# Fitting a minibinder to an ECF sigma factor

How can a small protein cover oily side chains without stranding the charged ones beside them? This largely helical site on a Lachnospiraceae RNA polymerase sigma-70 factor (ECF subfamily) mixes both kinds. Burying nonpolar surface is generally favorable, but taking water away from a charge is costly unless a partner replaces it.

Target sequence: MQEFQKLYEKYNQYLYNFMLKLTNSNADLADELTQETFYQVYLSLPKYRGDSSVLTWICAIAKNVCRRYYKKNPATAEFEQIESAFMKDGEVTSMEERAEQKEIFSHAVQEIMGLKEKYRDVLIYRLFFDMSFHEIAEVMGIKENSAKVIYHRGKNMIRERMEGYGDEG

Starting 80-residue binder: SSRRRVLRILRRVLRRAQRFERAAASGSVSPREAMSVLMDVISAYALAVLADDGDDESPEARELRRLQREIARARRALTQ

In silico complex, binder last:
Amino acid sequence: MQEFQKLYEKYNQYLYNFMLKLTNSNADLADELTQETFYQVYLSLPKYRGDSSVLTWICAIAKNVCRRYYKKNPATAEFEQIESAFMKDGEVTSMEERAEQKEIFSHAVQEIMGLKEKYRDVLIYRLFFDMSFHEIAEVMGIKENSAKVIYHRGKNMIRERMEGYGDEG
Amino acid sequence: SSRRRVLRILRRVLRRAQRFERAAASGSVSPREAMSVLMDVISAYALAVLADDGDDESPEARELRRLQREIARARRALTQ
Repeated sequence: MQEFQKLYEKYNQYLYNFMLKLTNSNADLADELTQETFYQVYLSLPKYRGDSSVLTWICAIAKNVCRRYYKKNPATAEFEQIESAFMKDGEVTSMEERAEQKEIFSHAVQEIMGLKEKYRDVLIYRLFFDMSFHEIAEVMGIKENSAKVIYHRGKNMIRERMEGYGDEG
Repeated sequence: SSRRRVLRILRRVLRRAQRFERAAASGSVSPREAMSVLMDVISAYALAVLADDGDDESPEARELRRLQREIARARRALTQ
């Protein structure tokens, strides 16, 4: 299918880099989830013919692939081989800051994946795919204001779950 | 506090993004560096949004929202 080939060429690198982020730089897993996403895109292509943007549609599929993975594997954070490459000079301090960022972010992703479907989906679309609430509403088949309400509720749920560090609860 | 940790992350990532933008203007950046910067920016933006309590008017909350806007601008620039 020529349409699929063009989608793969255009979006493969973007989705792979997104999956690297979600898998905490686990390249093999990121590749596996990217391939699974494009397999599902291939199977779904006859159904999605310009109703929403192609990117919006691909992101919806990617989100579902990630959801299934994290449902099976609730703890996937790892801090691997990059340590030896970055710890040779002043990068030690920078690596500690980057490790802190990766740790906090990985935890936030785990908490998002544990939310009920509607909250999880809106947060993924908004935060990771930079979709407008209009686009999110189209993908989810809901009103734009409903997407906004769901987003704010989901964001507050995550902030509360991330609460364990101090004063702002 | 967790907000102070997020603020440190945002400041570091914004500095990195700004350095990258200057280097890109002079034409000496690699695609690998560009992607690494983009990943930092995406994760920092998500953390900023998740830490933002819209009702908080403290100096830290205002700084968080300021940095969030700057990170959002950098994110848009990197994806265009």

All structures and outcomes here come from computation, and none has been measured. Each candidate mutates the baseline, the best binder so far. Residues belong to the binder unless assigned to the target.

## 1. S2V/A51M

What happens with larger nonpolar side chains on helices 1 and 2?

Result: Predicted affinity rises, and this becomes the baseline. S2 and A51 only grazed the target. As the binder repositions, V2 meets target M162 and Y165, M51 also reaches M162, and R5 gains a salt bridge to target E103. Covering the methionine plausibly helps, though neither mutation is tested alone.

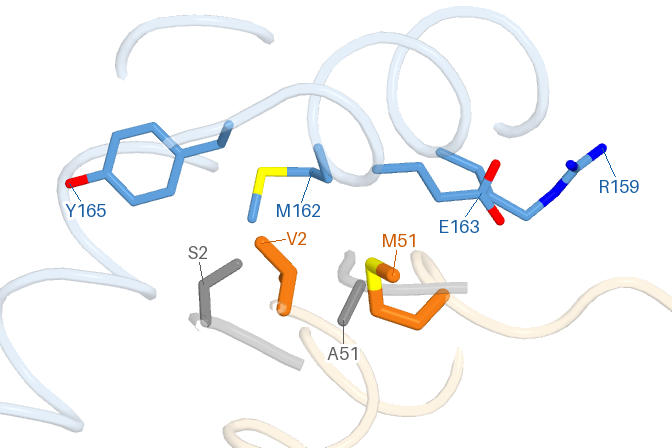
S2V/A51M near target R159, M162, E163 and Y165, with old side chains gray, new ones orange and target residues blue. Here and below, any dashes link polar atoms that lie close in one sampled model; the description keeps to bonds found in a majority of the models.

## 2. R12L/D40E

How do leucine on helix 1 and a longer acid on helix 2 fare?

Result: The candidate comes out behind in the prediction. L12 still touches target E97, but positions 12, 40 and 43 all lose hydrogen bonds to target Q101 as the binder shifts. A new salt bridge from E40 to target R98 apparently cannot compensate.

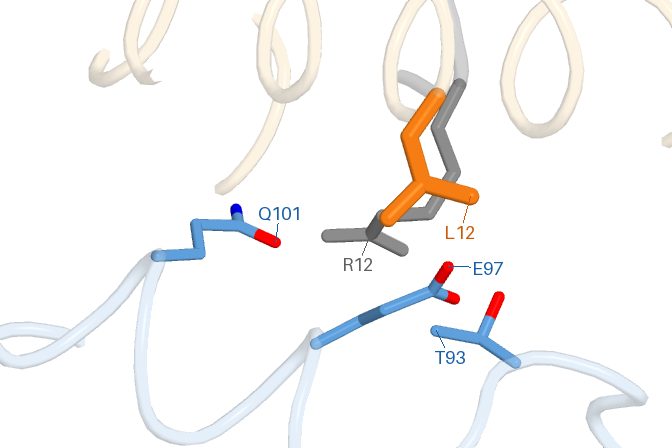
R12L beside target T93, E97 and Q101.

## 3. R16K/S43A

What follows from exchanging a base and removing a hydroxyl?

Result: The pair is predicted to be neutral. K16 avoids the like-charge encounter between R16 and target R98. A43 keeps contact with target F105 but loses serine's hydrogen bond to target Q101. These effects may cancel, or both may be small.

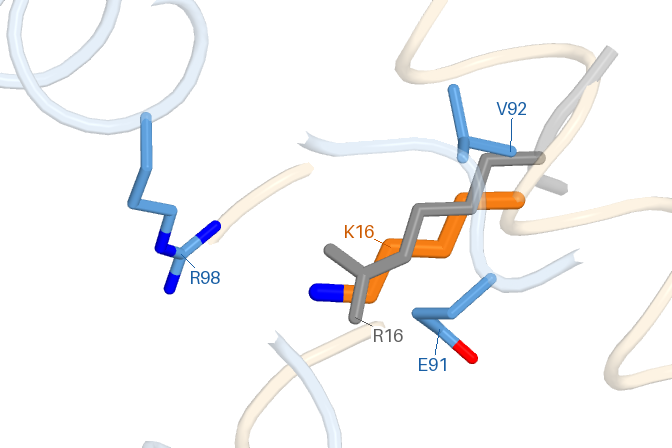
R16K near target E91, V92 and R98.

## 4. L50F

What does an aromatic ring do on helix 2?

Result: Predicted affinity stays about level, and the baseline stands. F50 keeps leucine's target partners, L127 and I158, and adds A108, I112 and K155. However, V2 and M51 leave target M162, and A46 leaves target F128, possibly offsetting the gain.

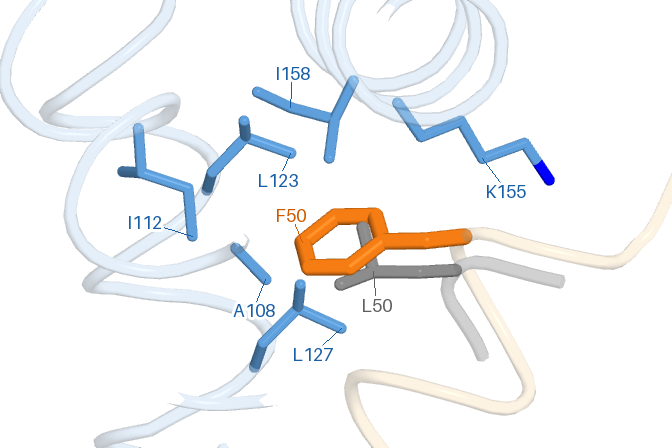
L50F among target A108, I112, L123, L127, K155 and I158.

## 5. R5L/M35R/A46L/L50F

How does that ring fare alongside three other mutations?

Result: This combination is predicted to boost binding and becomes the baseline. Where A46 touched only target F128, L46 spans target F105, L127 and F128, while F50 again reaches target A108 and I112. L5 loses arginine's salt bridges, and R35 has no lasting partner. Fuller hydrophobic packing is a reasonable explanation, but the binder also moves and no mutation can claim the credit.

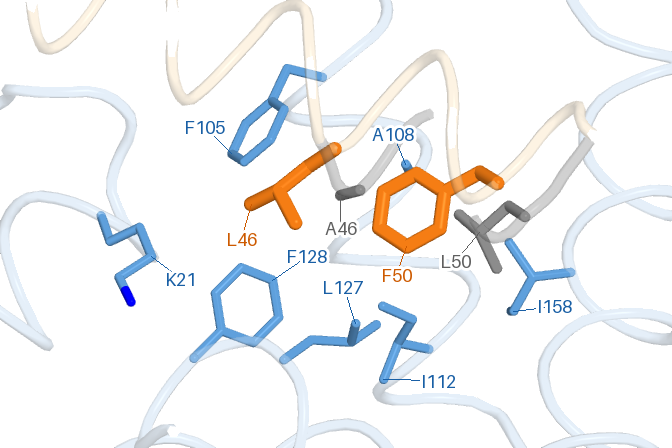
L50F and A46L with target K21, F105, A108, I112, L127, F128 and I158.

## 6. M39L/D40P/V49G/D53E

What if helix 2 and the following loop change together?

Result: Predicted affinity falls sharply, with no reliable placement of the binder. The original residues contacted target L20, Q101, K155 and R159, respectively. Proline lacks a backbone amide hydrogen and glycine adds flexibility, so a weakened helix is one possible cause.

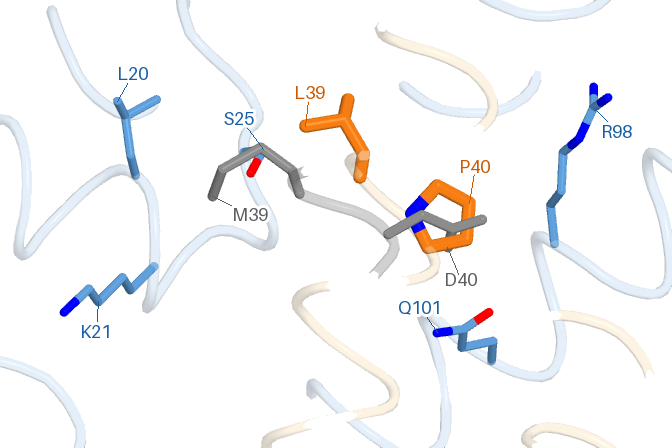
M39L and D40P near target L20, K21, S25, R98 and Q101.

## 7. D40F

What happens when phenylalanine replaces this aspartate?

Result: The mutation is predicted to be neutral and is not kept. F40 gives up the side-chain hydrogen bond to target Q101, retains the backbone one, and lies against target R98 and Q101. The acid itself seems dispensable.

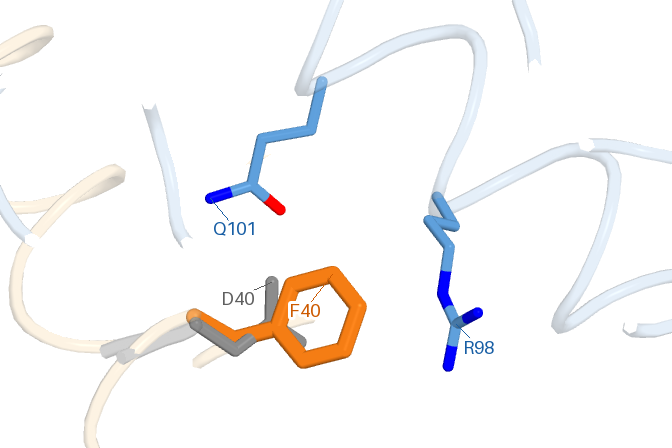
D40F beside target R98 and Q101.

## 8. V6A/S43D/L47F/D53Q

How does the interface respond to a relocated acid and resized nonpolar residues?

Result: The candidate comes out far behind in the prediction. D43 trades hydrogen bonds with target N24 and Q101 for a salt bridge to target K21. Q53 loses the bridge to target R159, and A6 makes no lasting contact. F47 additionally reaches target M162, but the binder shifts and V2 loses its partners. The cause cannot be isolated.

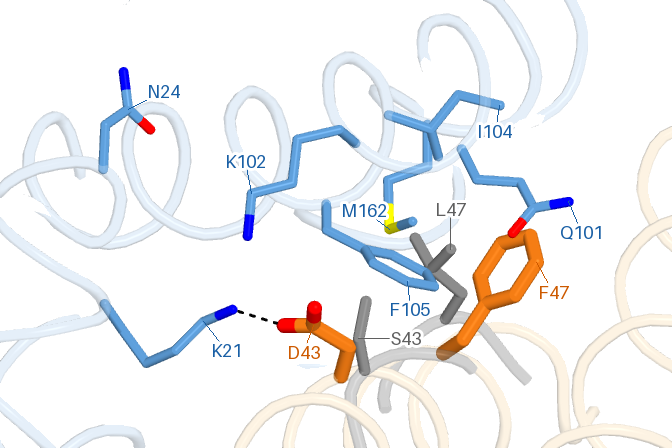
L47F and S43D with target K21, N24, Q101, K102, I104, F105 and M162.

## 9. L5R

What does returning arginine to position 5 do?

Result: The reversal is predicted to be beneficial and becomes the baseline. Like leucine, R5 rests against target E100 and I104, but it also forms salt bridges with target E100 and E103. Its hydrocarbon stem and charged tip appear to suit this mixed surface. Candidate 5 probably advanced despite R5L.

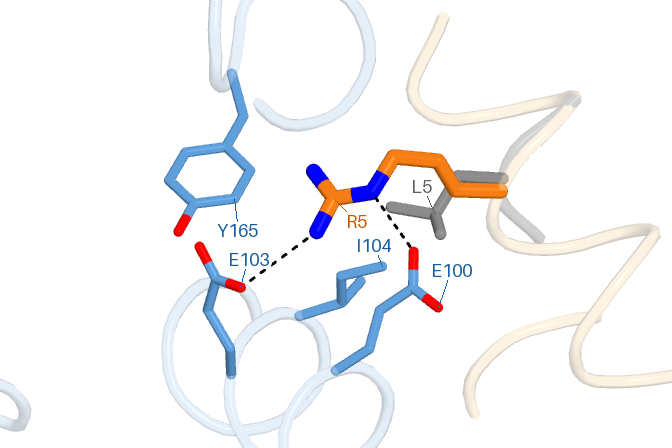
L5R near target E100, E103, I104 and Y165.

## 10. L47Y/V49P

How do tyrosine and proline fare within helix 2?

Result: They are predicted to diminish binding greatly. Y47 keeps target I104 and F105 and adds Q101, while P49 nearly loses valine's contact with target K155. D52's backbone bond to target R159 disappears too. Helix distortion or a poorly fitting ring could be responsible.

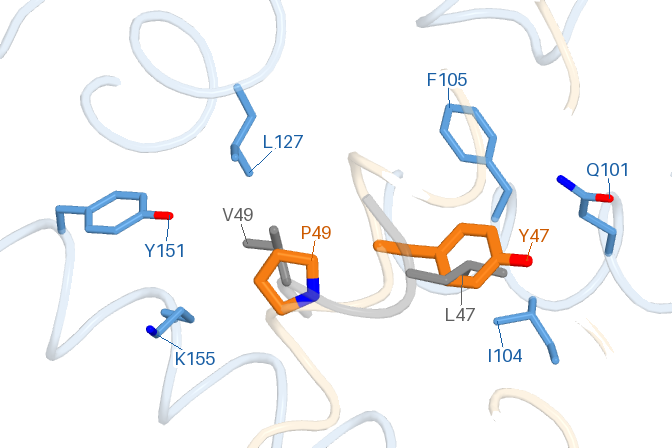
L47Y/V49P with target Q101, I104, F105, L127, Y151 and K155.

## 11. R5E

What if position 5 carries the opposite charge?

Result: Predicted affinity falls. E5 loses arginine's packing and salt bridges and places a negative charge near target E100. Together with the leucine comparison, this suggests that positive charge matters here.

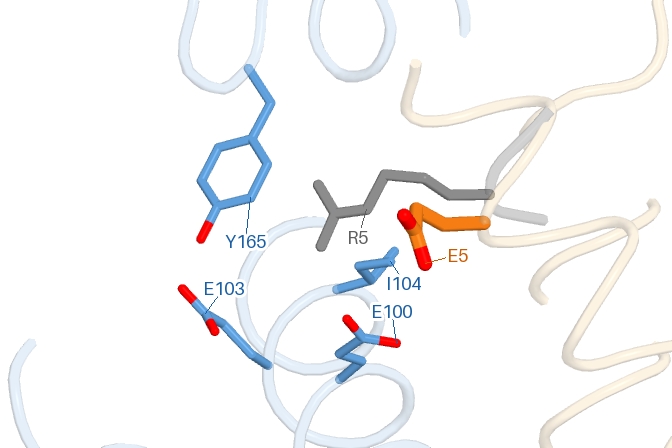
R5E near target E100, E103, I104 and Y165.

## 12. V2L/R5A/M39L/L46I

What follows from three nonpolar swaps and alanine at position 5?

Result: The set is predicted to be strongly deleterious. A5 lacks the salt bridges and scarcely reaches target E100 and I104, a likely contributor. L2 trades target Y165 for I104, and L39 trades target K21 for S25. I46 keeps leucine's partners, so its role is unclear.

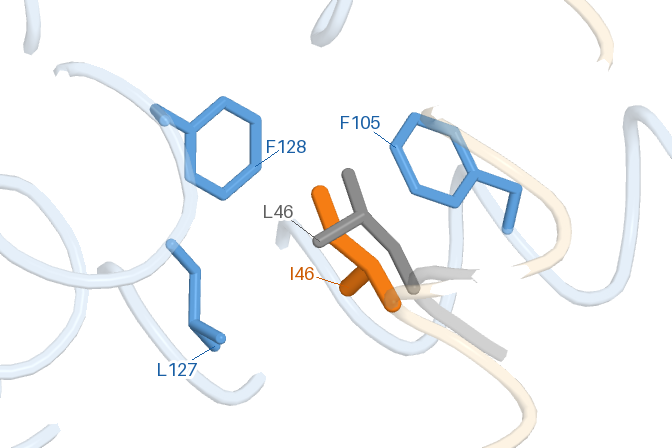
L46I against target F105, L127 and F128.

## 13. R12L/L47F

How do these previously tried mutations behave as a pair?

Result: Predicted affinity drops steeply. L12 loses the salt bridge to target E97 and the hydrogen bond to target Q101. F47 adds contact with Q101, while D40 and S43 lose hydrogen bonds to it. The ring may crowd this polar network, although R12L confounds the comparison.

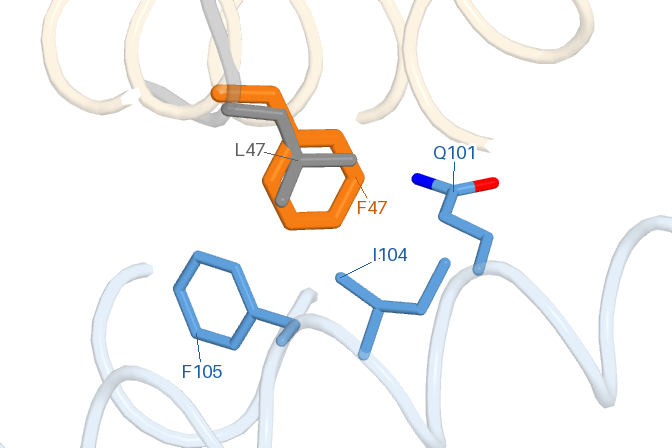
L47F beside target Q101, I104 and F105.

## 14. I9L

What does moving a side-chain branch do on helix 1?

Result: The change is predicted to diminish binding. Both isomers touch target Q101. S43 loses its hydrogen bond to that glutamine, but candidate 3 tolerated the same loss, so the contacts offer no clear explanation.

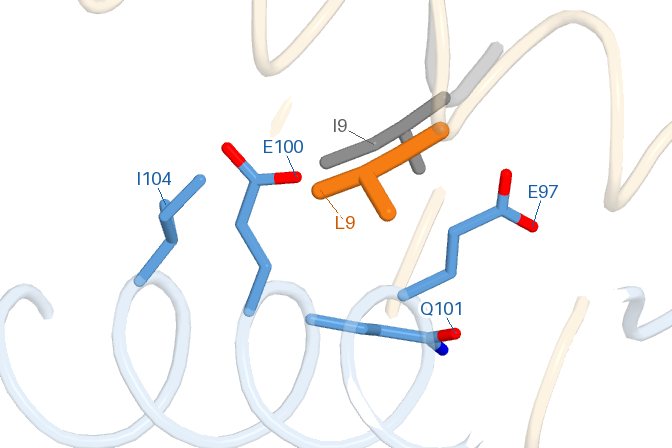
I9L near target E97, E100, Q101 and I104.

## 15. M39Q/L46D/L47E/R75I

What if helix 2 becomes more polar and helix 3 less so?

Result: The candidate falls far behind in the prediction, with no dependable bound arrangement. Acids replace the leucines that covered target I104, F105, L127 and F128, where burying charge is probably costly. Removing R75 from beside the like-charged target K21 does not rescue the set.

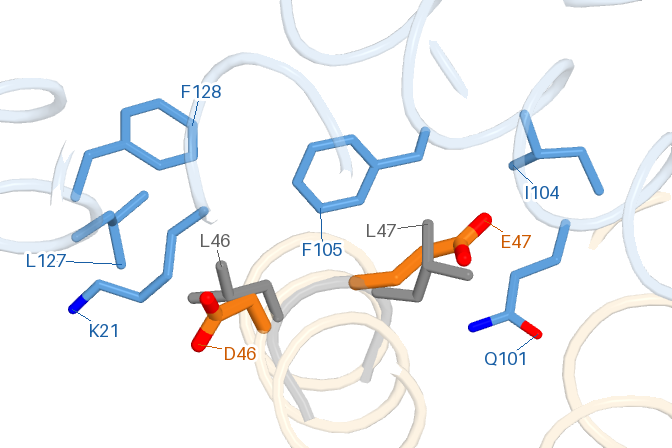
L46D and L47E, laid onto the earlier design's pose, with target K21, Q101, I104, F105, L127 and F128.

## 16. L47V

How does a shorter nonpolar residue fare here?

Result: This single mutation is predicted to be strongly deleterious. V47 still touches target I104 and F105, so the partners alone do not explain it. Valine may fill the space less snugly, and it generally favors helices less than leucine does.

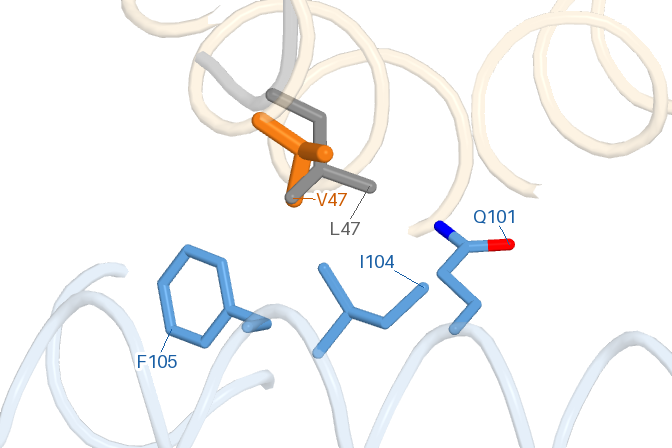
L47V beside target Q101, I104 and F105.

## 17. E21L/F50L/M51D/R75Y

What happens when leucine returns to position 50 amid three charge changes?

Result: Predicted affinity falls. L50 loses the ring's reach to target F105, A108 and I112, D51 abandons target M162, and D53 loses its bridge to target R159. Neither L21 nor Y75 holds a partner. New backbone bonds to target K155 seem insufficient compensation.

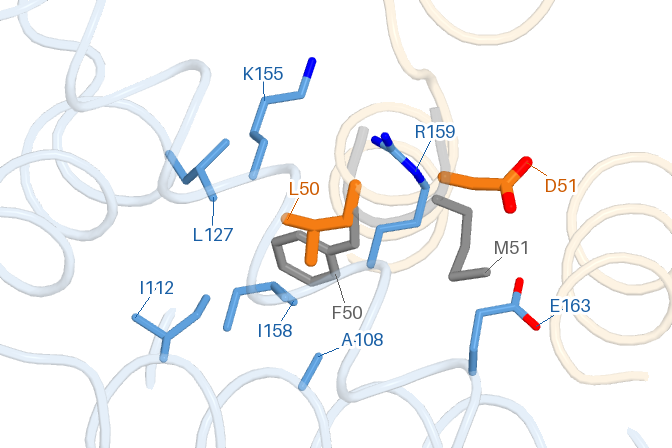
F50L and M51D with target A108, I112, L127, K155, I158, R159 and E163.

## 18. L46A/L47M

How do alanine and methionine perform in place of the adjacent leucines?

Result: They come out far behind in the prediction. A46 keeps only target F128, losing F105 and L127, while M47 retains leucine's partners. M51 also leaves target M162. Thinner hydrophobic coverage is a plausible cause, though the mutations are not separated.

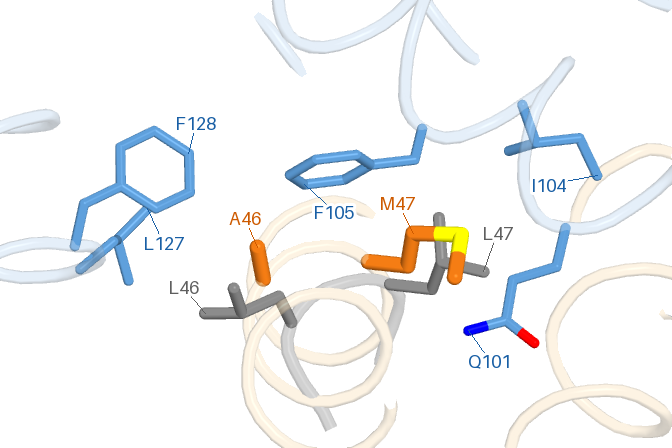
L47M and L46A with target Q101, I104, F105, L127 and F128.

## What this target wants

Candidate 9 is the overall best, carrying S2V/M35R/A46L/L50F/A51M. It comes out far ahead of the start in the prediction, with a confidently modelled interface.

Final binder: SVRRRVLRILRRVLRRAQRFERAAASGSVSPREARSVLMDVISAYLLAVFMDDGDDESPEARELRRLQREIARARRALTQ

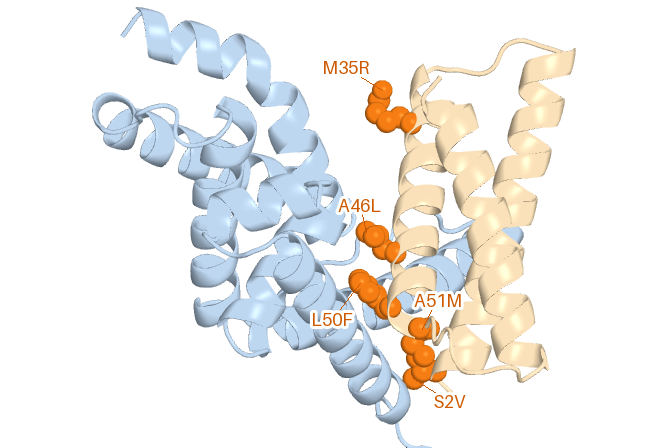
The final complex, with the target pale blue, the binder pale orange and side chains differing from the start as orange spheres.

The predictions favor a hydrophobic center on helix 2. L46 covers target F105, L127 and F128, L47 meets target I104 and F105, and F50 reaches target A108, I112 and I158, although that ring alone is neutral. V2 and M51 extend the coverage to target M162.

Around this center, the predictions favor matched charges and hydrogen bonds: R5 with target E100 and E103, R12 with target E97 and Q101, and D53 with target R159. The evidence is most direct for R5. Position 9 prefers isoleucine to leucine, whereas position 40 tolerates phenylalanine.

The predictions argue against losing the positive charge at 5 or replacing L47. They also disfavor proline or glycine in helix 2 and acids on its nonpolar face, though those changes appear only in combination with others.